The target is a DUF465 domain-containing protein.

Target sequence: MNETEAQLFARLKEEDTEFRRLAEKHREFDRKIMEFDRIYYLTSDQERKRKELQKLKLKIKDEMYAIMRRHTQAQDATVIPSGSPGQSPDGGYQRKG

Starting minibinder sequence: SDAEAMRKIDERIDELMDSMAYSGVTAEQAAERLYFLLARNGLIEFFKKNKEKIAKRIDELAEEYGVSESDAEEMKKELEKLAQ

A model of the two together, with the target as the first chain:
Amino acid sequence: MNETEAQLFARLKEEDTEFRRLAEKHREFDRKIMEFDRIYYLTSDQERKRKELQKLKLKIKDEMYAIMRRHTQAQDATVIPSGSPGQSPDGGYQRKG
Amino acid sequence: SDAEAMRKIDERIDELMDSMAYSGVTAEQAAERLYFLLARNGLIEFFKKNKEKIAKRIDELAEEYGVSESDAEEMKKELEKLAQ
């Protein structure tokens, strides 16, 4: 498979309902951060809130990235034929179920 | 210090590339948001002195996130216009 990370991201937005929900939440938080980023002078409370929103956005990105990694790890679980020092020779995907 | 200024700018570029890649933020919007960081922190002169280094980081992070070369270029052009 010749899929870049950007291509996988786009595909999962189309194909995976949870991934799409996370992407929409990421966008919602980004819009809120954008409002703070347009303000020349932020109060201390506004700076704290922006920081909290950024942390929430990053948590969502971590969740999205975990989903993306599951897809790439599923591909990588295709094992090399026996005699390699890598993964178990038993295995295409997981034989352990 | 210059290292701390560069770190702040680099972190915001990383945030904005994430926003462009995952939230549909346009190159123009990203440039505006970086400009406001520069202005708010008194970093416009630092940006002017270090334009090539910062442009390089924009390109590197755009590639990392899969943001197109044309979007990265537009972001850089718009940022330079704003910082004039």
């Amino acid at each position: 498979m010749n899929e870049t990370e950007a291509q996988l991201f786009a595909r999962l937005k189309e194909e995976d309902t949870e991934f799409r929900r996370l992407a929409e939440k990421h966008r919602e938080f980004d819009r809120k951060i954008m409002e703070f980023d347009r303000i020349y002078y932020l109060t201390s409370d506004q700076e704290r809130k922006r920081k909290e929103l950024q942390k929430l956005k990053l948590k969502i990105k971590d969740e999205m990235y975990a989903i993306m990694r599951r897809h790439t790890q599923a591909q990588d679980a295709t094992v090399i034929p026996s005699g390699s020092p890598g993964q178990s020779p038993d295995g295409g995907y997981q034989r352990k179920g | 210090s210059d290292a701390e200024a560069m770190r702040k700018i680099d972190e915001r570029i990383d945030e904005l590339m994430d926003s462009m890649a995952y939230s549909g933020v346009t190159a123009e919007q990203a440039a505006e948001r970086l400009y406001f960081l520069l202005a708010r922190n008194g970093l416009i002169e630092f940006f002017k002195k270090n334009k090539e280094k910062i442009a390089k980081r924009i390109d590197e992070l755009a590639e990392e996130y899969g943001v197109s070369e044309s979007d990265a270029e537009e972001m850089k052009k718009e940022l330079e216009k704003l910082a004039q």

All structures and changes in binding described here are computational predictions, not experimental observations.

## Variant 1: Arg33Gln

Arg33, on the binder's second helix, forms salt bridges with target Asp30 and Asp37 and rests against target Met34. Replacing it with glutamine gives a much poorer predicted binder, and the starting design remains the reference, the best design so far. No reliable binding mode emerges, probably because neutral glutamine cannot replace arginine's charge beside the acidic target residues.

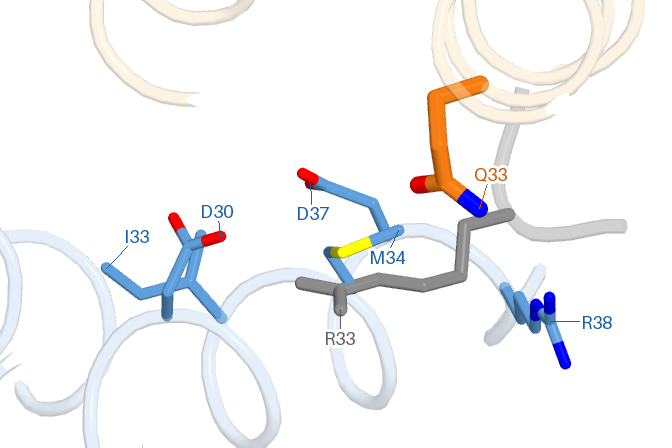
Arg33Gln, with the old side chain in gray, the new one in orange, and target residues including Asp30, Met34 and Asp37 in blue. Throughout, dashed lines are the polar contacts of just the one model drawn; the discussion ignores those that don't recur across predictions.

## Variant 2: Asp18Met + Ser23Gly

Both mutations lie on the binder's first helix. Asp18 pairs with target Lys57 and Lys61, Ser23 sits against target Arg27 and Asp30, and each hydrogen-bonds to target His26. The variant is a much poorer predicted binder, with an uncertain position on the target. Methionine removes a charge, while glycine removes a hydroxyl and may loosen the helix, so either could be responsible.

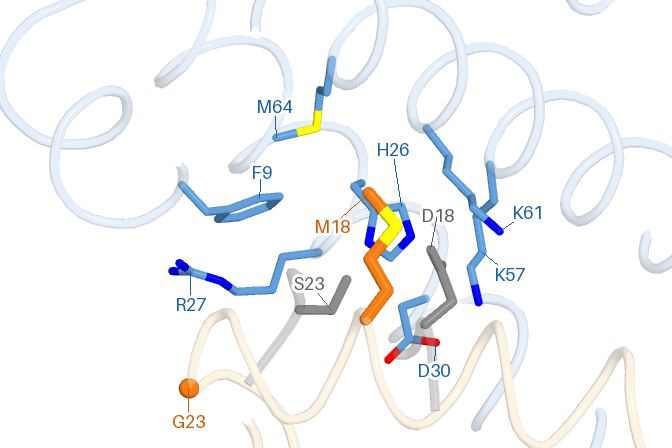
Asp18Met + Ser23Gly beside target His26, Arg27, Asp30, Lys57 and Lys61.

## Variant 3: Glu15Asn + Ala21Met

On the first helix, binder Glu15 forms a salt bridge with target Arg50 and leans on target Gln54, while binder Ala21 only grazes target Phe9. Together the mutations make a far poorer predicted binder that cannot be placed reliably. The lost salt bridge is a plausible cause, though crowding by methionine may also matter.

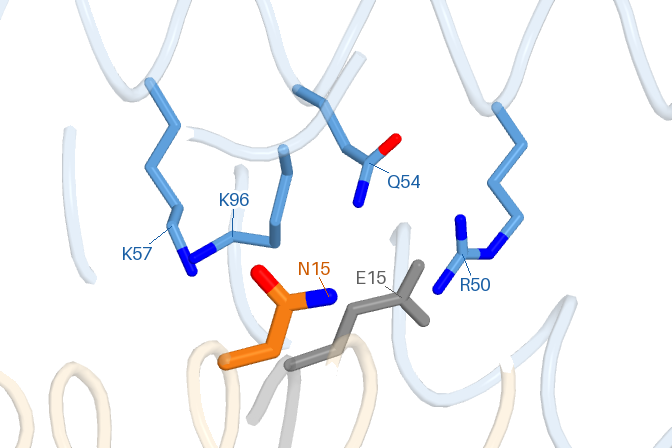
Glu15Asn near target Arg50, Gln54 and Lys57.

## Variant 4: Ser23Gln

Binder Ser23 hydrogen-bonds to target His26 while nestling against target Arg27 and Asp30. With glutamine here, the design is a much poorer predicted binder and has no well-defined complex. Glutamine can also form hydrogen bonds, so the likely difficulty is its length at a spot where the helices come close.

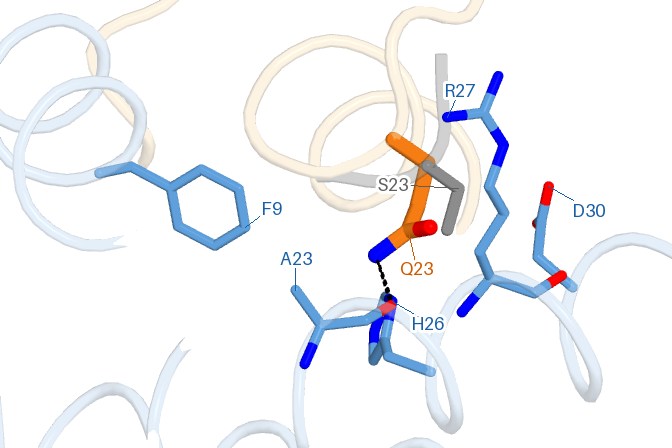
Ser23Gln with target His26, Arg27 and Asp30.

## Variant 5: Glu15Leu + Phe36Leu

Leucine replaces both binder Glu15, the partner of target Arg50, and binder Phe36, which lies on the second helix against target Arg38. The result is a much poorer predicted binder whose new contacts are uncertain. Losing the charge, the aromatic surface or both could account for it.

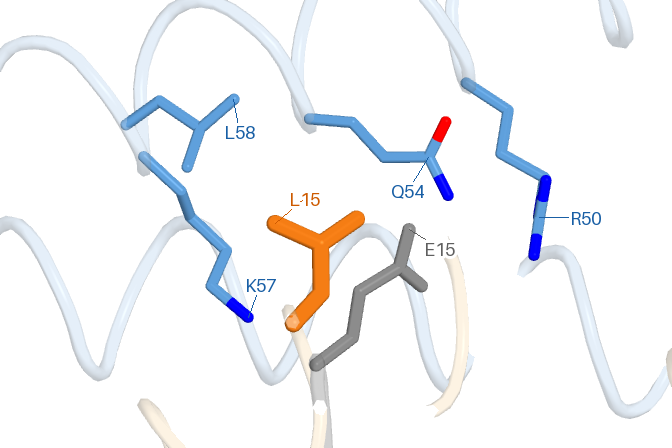
Glu15Leu near target Arg50, Gln54, Lys57 and Leu58.

## Variant 6: Glu15Tyr

Here binder Glu15 changes alone, placing an aromatic ring where glutamate meets target Arg50 and Gln54. This variant is a far poorer predicted binder, with no dependable placement. Tyrosine is bulky and neutral, and its hydroxyl is probably a weak substitute for a carboxylate next to arginine.

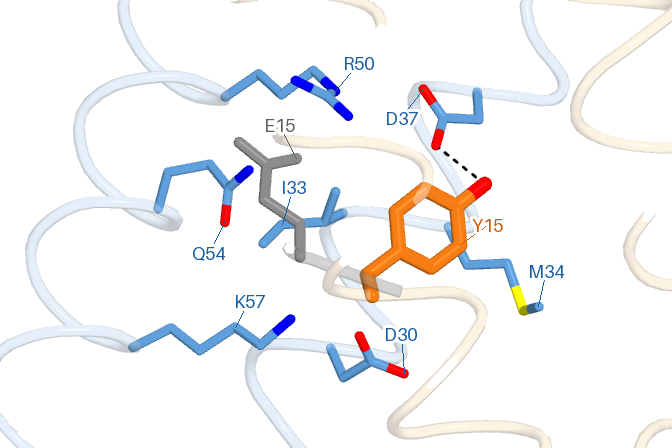
Glu15Tyr among target Asp37, Arg50, Gln54 and Lys57.

## Variant 7: Gln29Glu

Gln29, on the binder's second helix, makes no lasting contact with the target. Glutamate yields a better predicted binder, which becomes the reference.

The new side chain only brushes target Met34. Elsewhere, binder Glu15 gains a hydrogen bond to target Gln54, and binder Arg33 loses its salt bridge to target Asp37. These contacts do not clearly explain the gain, although an added negative charge may suit a target face rich in arginine and lysine.

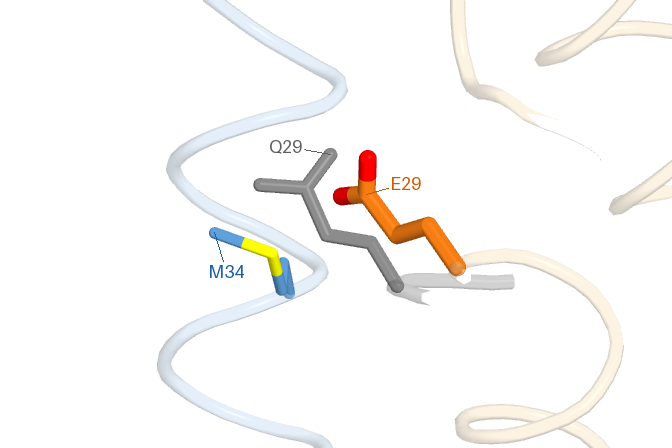
Gln29Glu beside target Met34.

## Variant 8: Glu15Ala + Arg40Val

In the new reference, binder Glu15 bonds with target Arg50 and Gln54. Binder Arg40, on the second helix, reaches a target loop, hydrogen-bonding to the backbone of Ile39 and touching Tyr40. Shortening both side chains produces a much poorer predicted binder with an unresolved binding mode. Neither new side chain can make these polar contacts, but their separate costs are unknown.

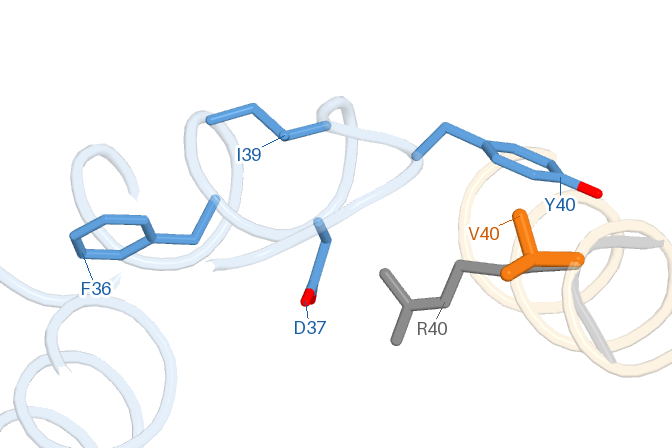
Arg40Val, overlaid on the reference's pose, with target Phe36, Asp37, Ile39 and Tyr40.

## Variant 9: Glu15Asp

This mutation keeps the charge that binder Glu15 presents to target Arg50 and Gln54 but shortens the side chain by one carbon. It gives a poorer predicted binder, though the drop is smaller than in the other variants that alter this position. The bound arrangement is uncertain. The pattern suggests that charge helps and that glutamate's reach is needed as well.

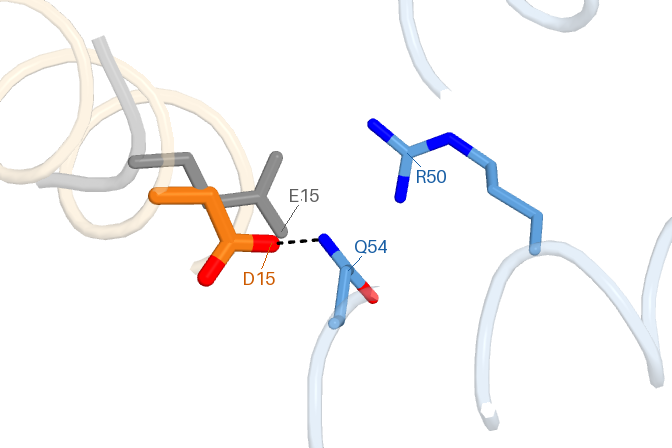
Glu15Asp with target Arg50 and Gln54.

## Variant 10: Asp18Ser + Ser23Lys

Binder Asp18 and Ser23 both hydrogen-bond to target His26, and Asp18 also pairs with target Lys57 and Lys61. A much poorer predicted binder results from changing them, and it finds no convincing fit. Serine gives up charge and reach, while lysine brings bulk and positive charge next to target Arg27. Either may be costly.

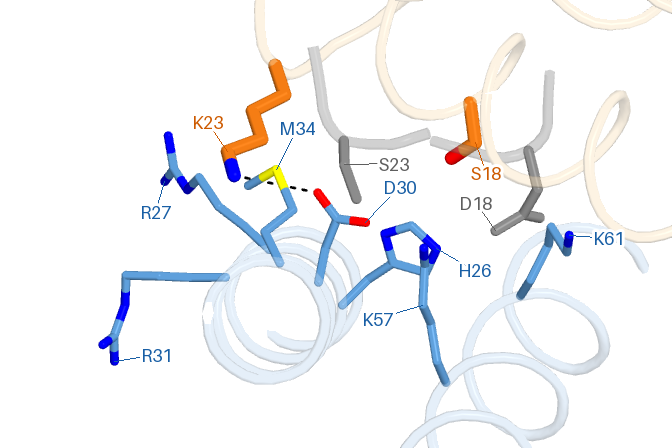
Asp18Ser + Ser23Lys near target His26, Arg27, Asp30, Lys57 and Lys61.

## Variant 11: Lys53Glu

Lys53 sits on the binder's third helix and has no persistent target contact. Reversing its charge leaves an about equally good predicted binder, so the reference keeps lysine. Glutamate does not engage the target either, which probably explains the tolerance.

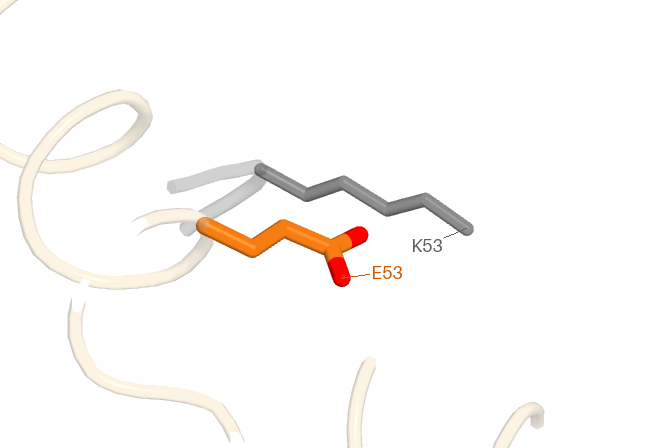
Lys53Glu, with no target residue near enough to draw.

## Variant 12: Ser19Tyr + Val25Tyr

Binder Ser19, on the first helix, hydrogen-bonds to target Asp30 and Lys57. Val25, in the binder loop that follows, lightly touches the same aspartate. With tyrosine at both positions, the variant is a far poorer predicted binder and lacks a clear docking geometry. A large ring may not fit the serine's polar niche, although the loop mutation could contribute too.

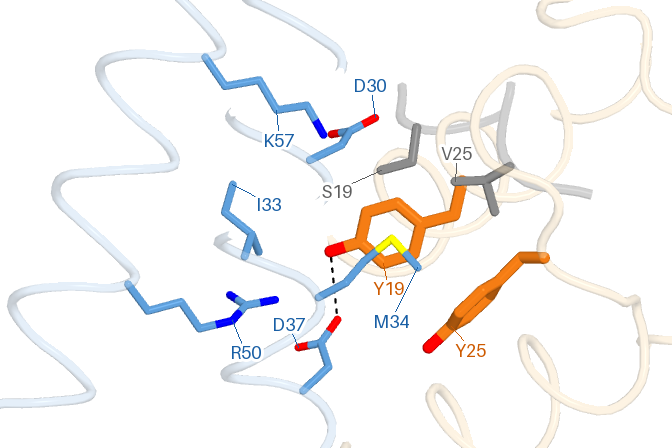
Ser19Tyr + Val25Tyr among target Asp30, Ile33, Met34 and Lys57.

## Variant 13: Leu37Phe + Lys53Glu

Neither Leu37, on the binder's second helix, nor Lys53, on its third, holds a contact with the target. The pair of mutations gives a better predicted binder, and both are carried into the reference.

The new residues also make no steady target contact, so the interface offers no direct explanation. Since Lys53Glu alone made little difference, the gain seems to depend on Leu37Phe, by itself or in combination. The larger ring may improve packing within the binder and support its interface helices.

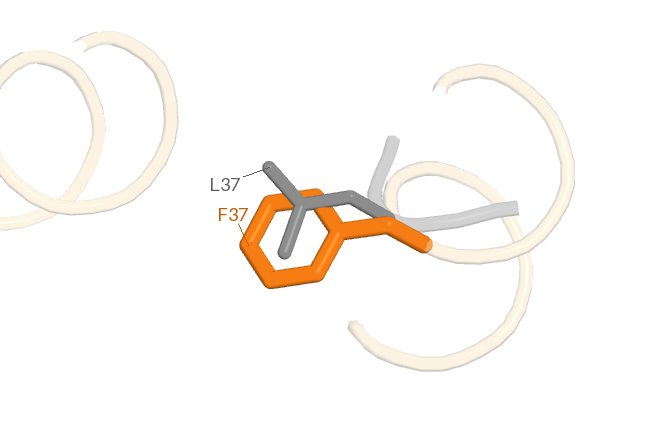
Leu37Phe, with no target residue close enough to show.

## Variant 14: Asp18Pro

Binder Asp18 now hydrogen-bonds to target His26 and forms a salt bridge with target Lys57. Proline turns the design into a much poorer predicted binder with no trustworthy bound structure. It can make neither interaction, and because it lacks a backbone amide hydrogen, it probably distorts the first helix too.

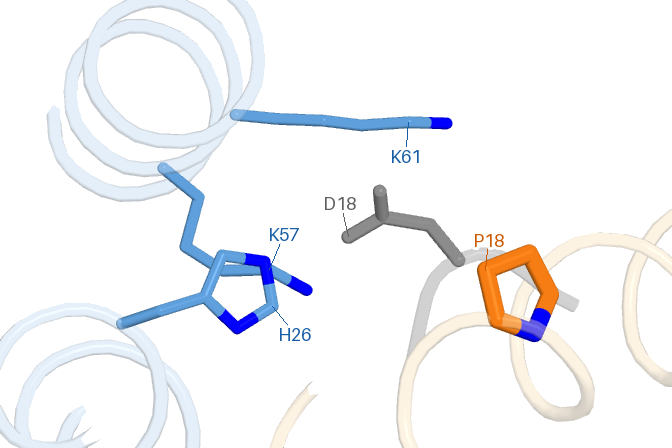
Asp18Pro beside target His26, Lys57 and Lys61.

## Variant 15: Arg33Thr

In the reference, binder Arg33 pairs with target Asp30 and lies along target Met34. The threonine variant is a much poorer predicted binder.

Threonine touches target Met34 and Asp37, but the salt bridge is gone and the binder shifts. Binder Asp18 and Ser19 lose their bonds to target Lys57, and binder Tyr22 leaves target His26. New contacts from binder Asp18 to target Lys61 and from binder Val25 to target Met34 do not appear to compensate. Arginine's link to target Asp30 may therefore help align the whole interface.

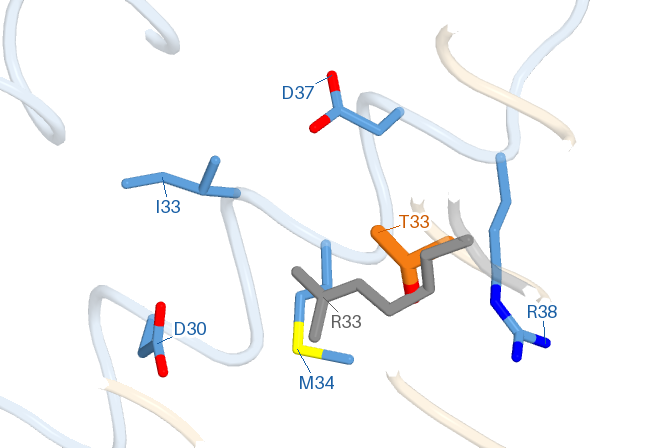
Arg33Thr with target Asp30, Met34 and Asp37.

## Variant 16: Asp18Glu

This mutation lengthens binder Asp18, the partner of target His26 and Lys57, by one carbon while keeping its charge. The outcome is a much better predicted binder, which takes over as the reference.

Glu18 retains the hydrogen bond to target His26 and now lies against both that ring and target Lys61. The salt bridge to target Lys57 disappears, as does the hydrogen bond from binder Glu15 to target Gln54. The longer side chain probably fits this gap well enough to outweigh those losses.

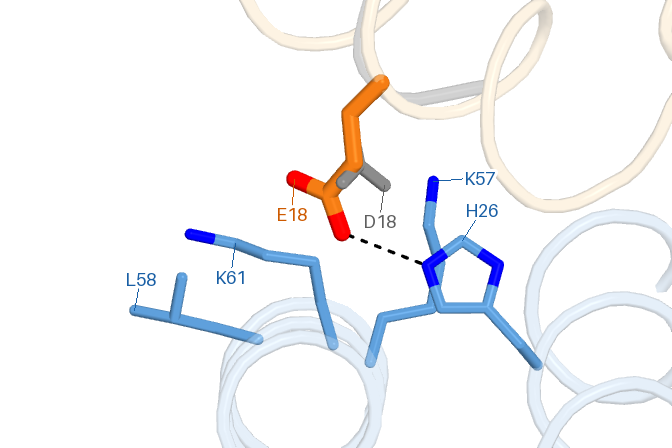
Asp18Glu among target His26, Lys57, Leu58 and Lys61.

## Variant 17: Arg33Trp

Binder Arg33 still pairs with target Asp30 and contacts target Met34, while sitting near the like charge of target Arg31. Substituting tryptophan makes a far poorer predicted binder of uncertain orientation, and the reference stands. As with glutamine and threonine, the likely cost is the lost salt bridge, which a larger nonpolar surface apparently cannot replace.

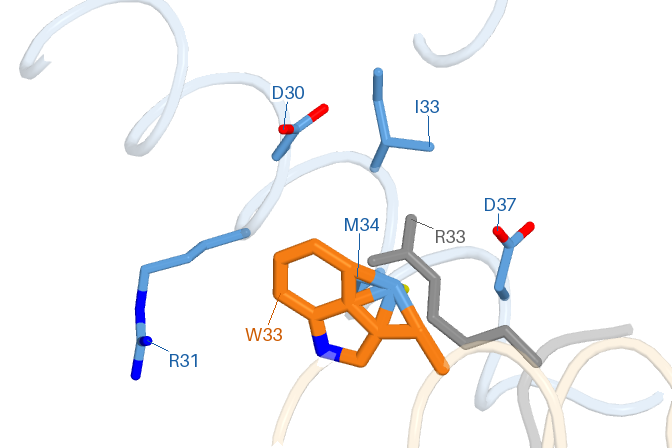
Arg33Trp near target Asp30, Arg31, Met34 and Asp37.

## The final design and what the predictions favor

The best design is variant 16, which carries Asp18Glu + Gln29Glu + Leu37Phe + Lys53Glu. It is a much better predicted binder than the starting design, and its interface is modelled with confidence.

Final sequence: SDAEAMRKIDERIDELMESMAYSGVTAEEAAERLYFFLARNGLIEFFKKNKEEIAKRIDELAEEYGVSESDAEEMKKELEKLAQ

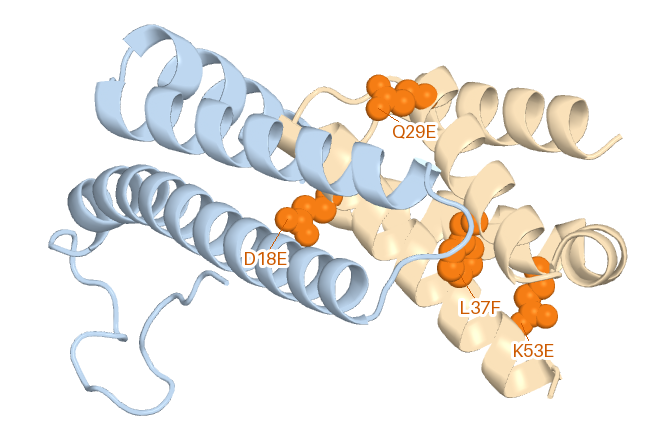
The final complex, with the target in pale blue, the binder in pale orange and the side chains that differ from the start as orange spheres.

On the binder's first helix, the predictions favor long acidic side chains alongside small polar ones. Glu15 reaches target Arg50, and Glu18 fits against target His26 and Lys61. Ser19 bonds to target Asp30 and Lys57, and Ser23 to target His26 and Arg27, though Ser19 was only changed alongside another residue. Binder Tyr22, never mutated, supplies aromatic contact with target Phe9, His26, Lys61 and Met64.

On the second helix, they favor arginine at position 33, paired with target Asp30. Binder Phe36 covers target Asp37, Arg38 and Tyr40, and binder Arg40 holds the backbone of target Ile39, although neither was tested alone. Glutamate is preferred at binder position 29, where in the final model it pairs with target Arg31 despite lying near target Asp30. Phenylalanine at binder position 37 appears to help indirectly.

The predictions argue against removing the charges at binder positions 15, 18 and 33, shortening the glutamates at 15 and 18, crowding the serine sites with large side chains, or putting proline in the first helix. Among residues of the same charge, length deserves attention: at both 15 and 18, glutamate gives a better predicted binder than aspartate.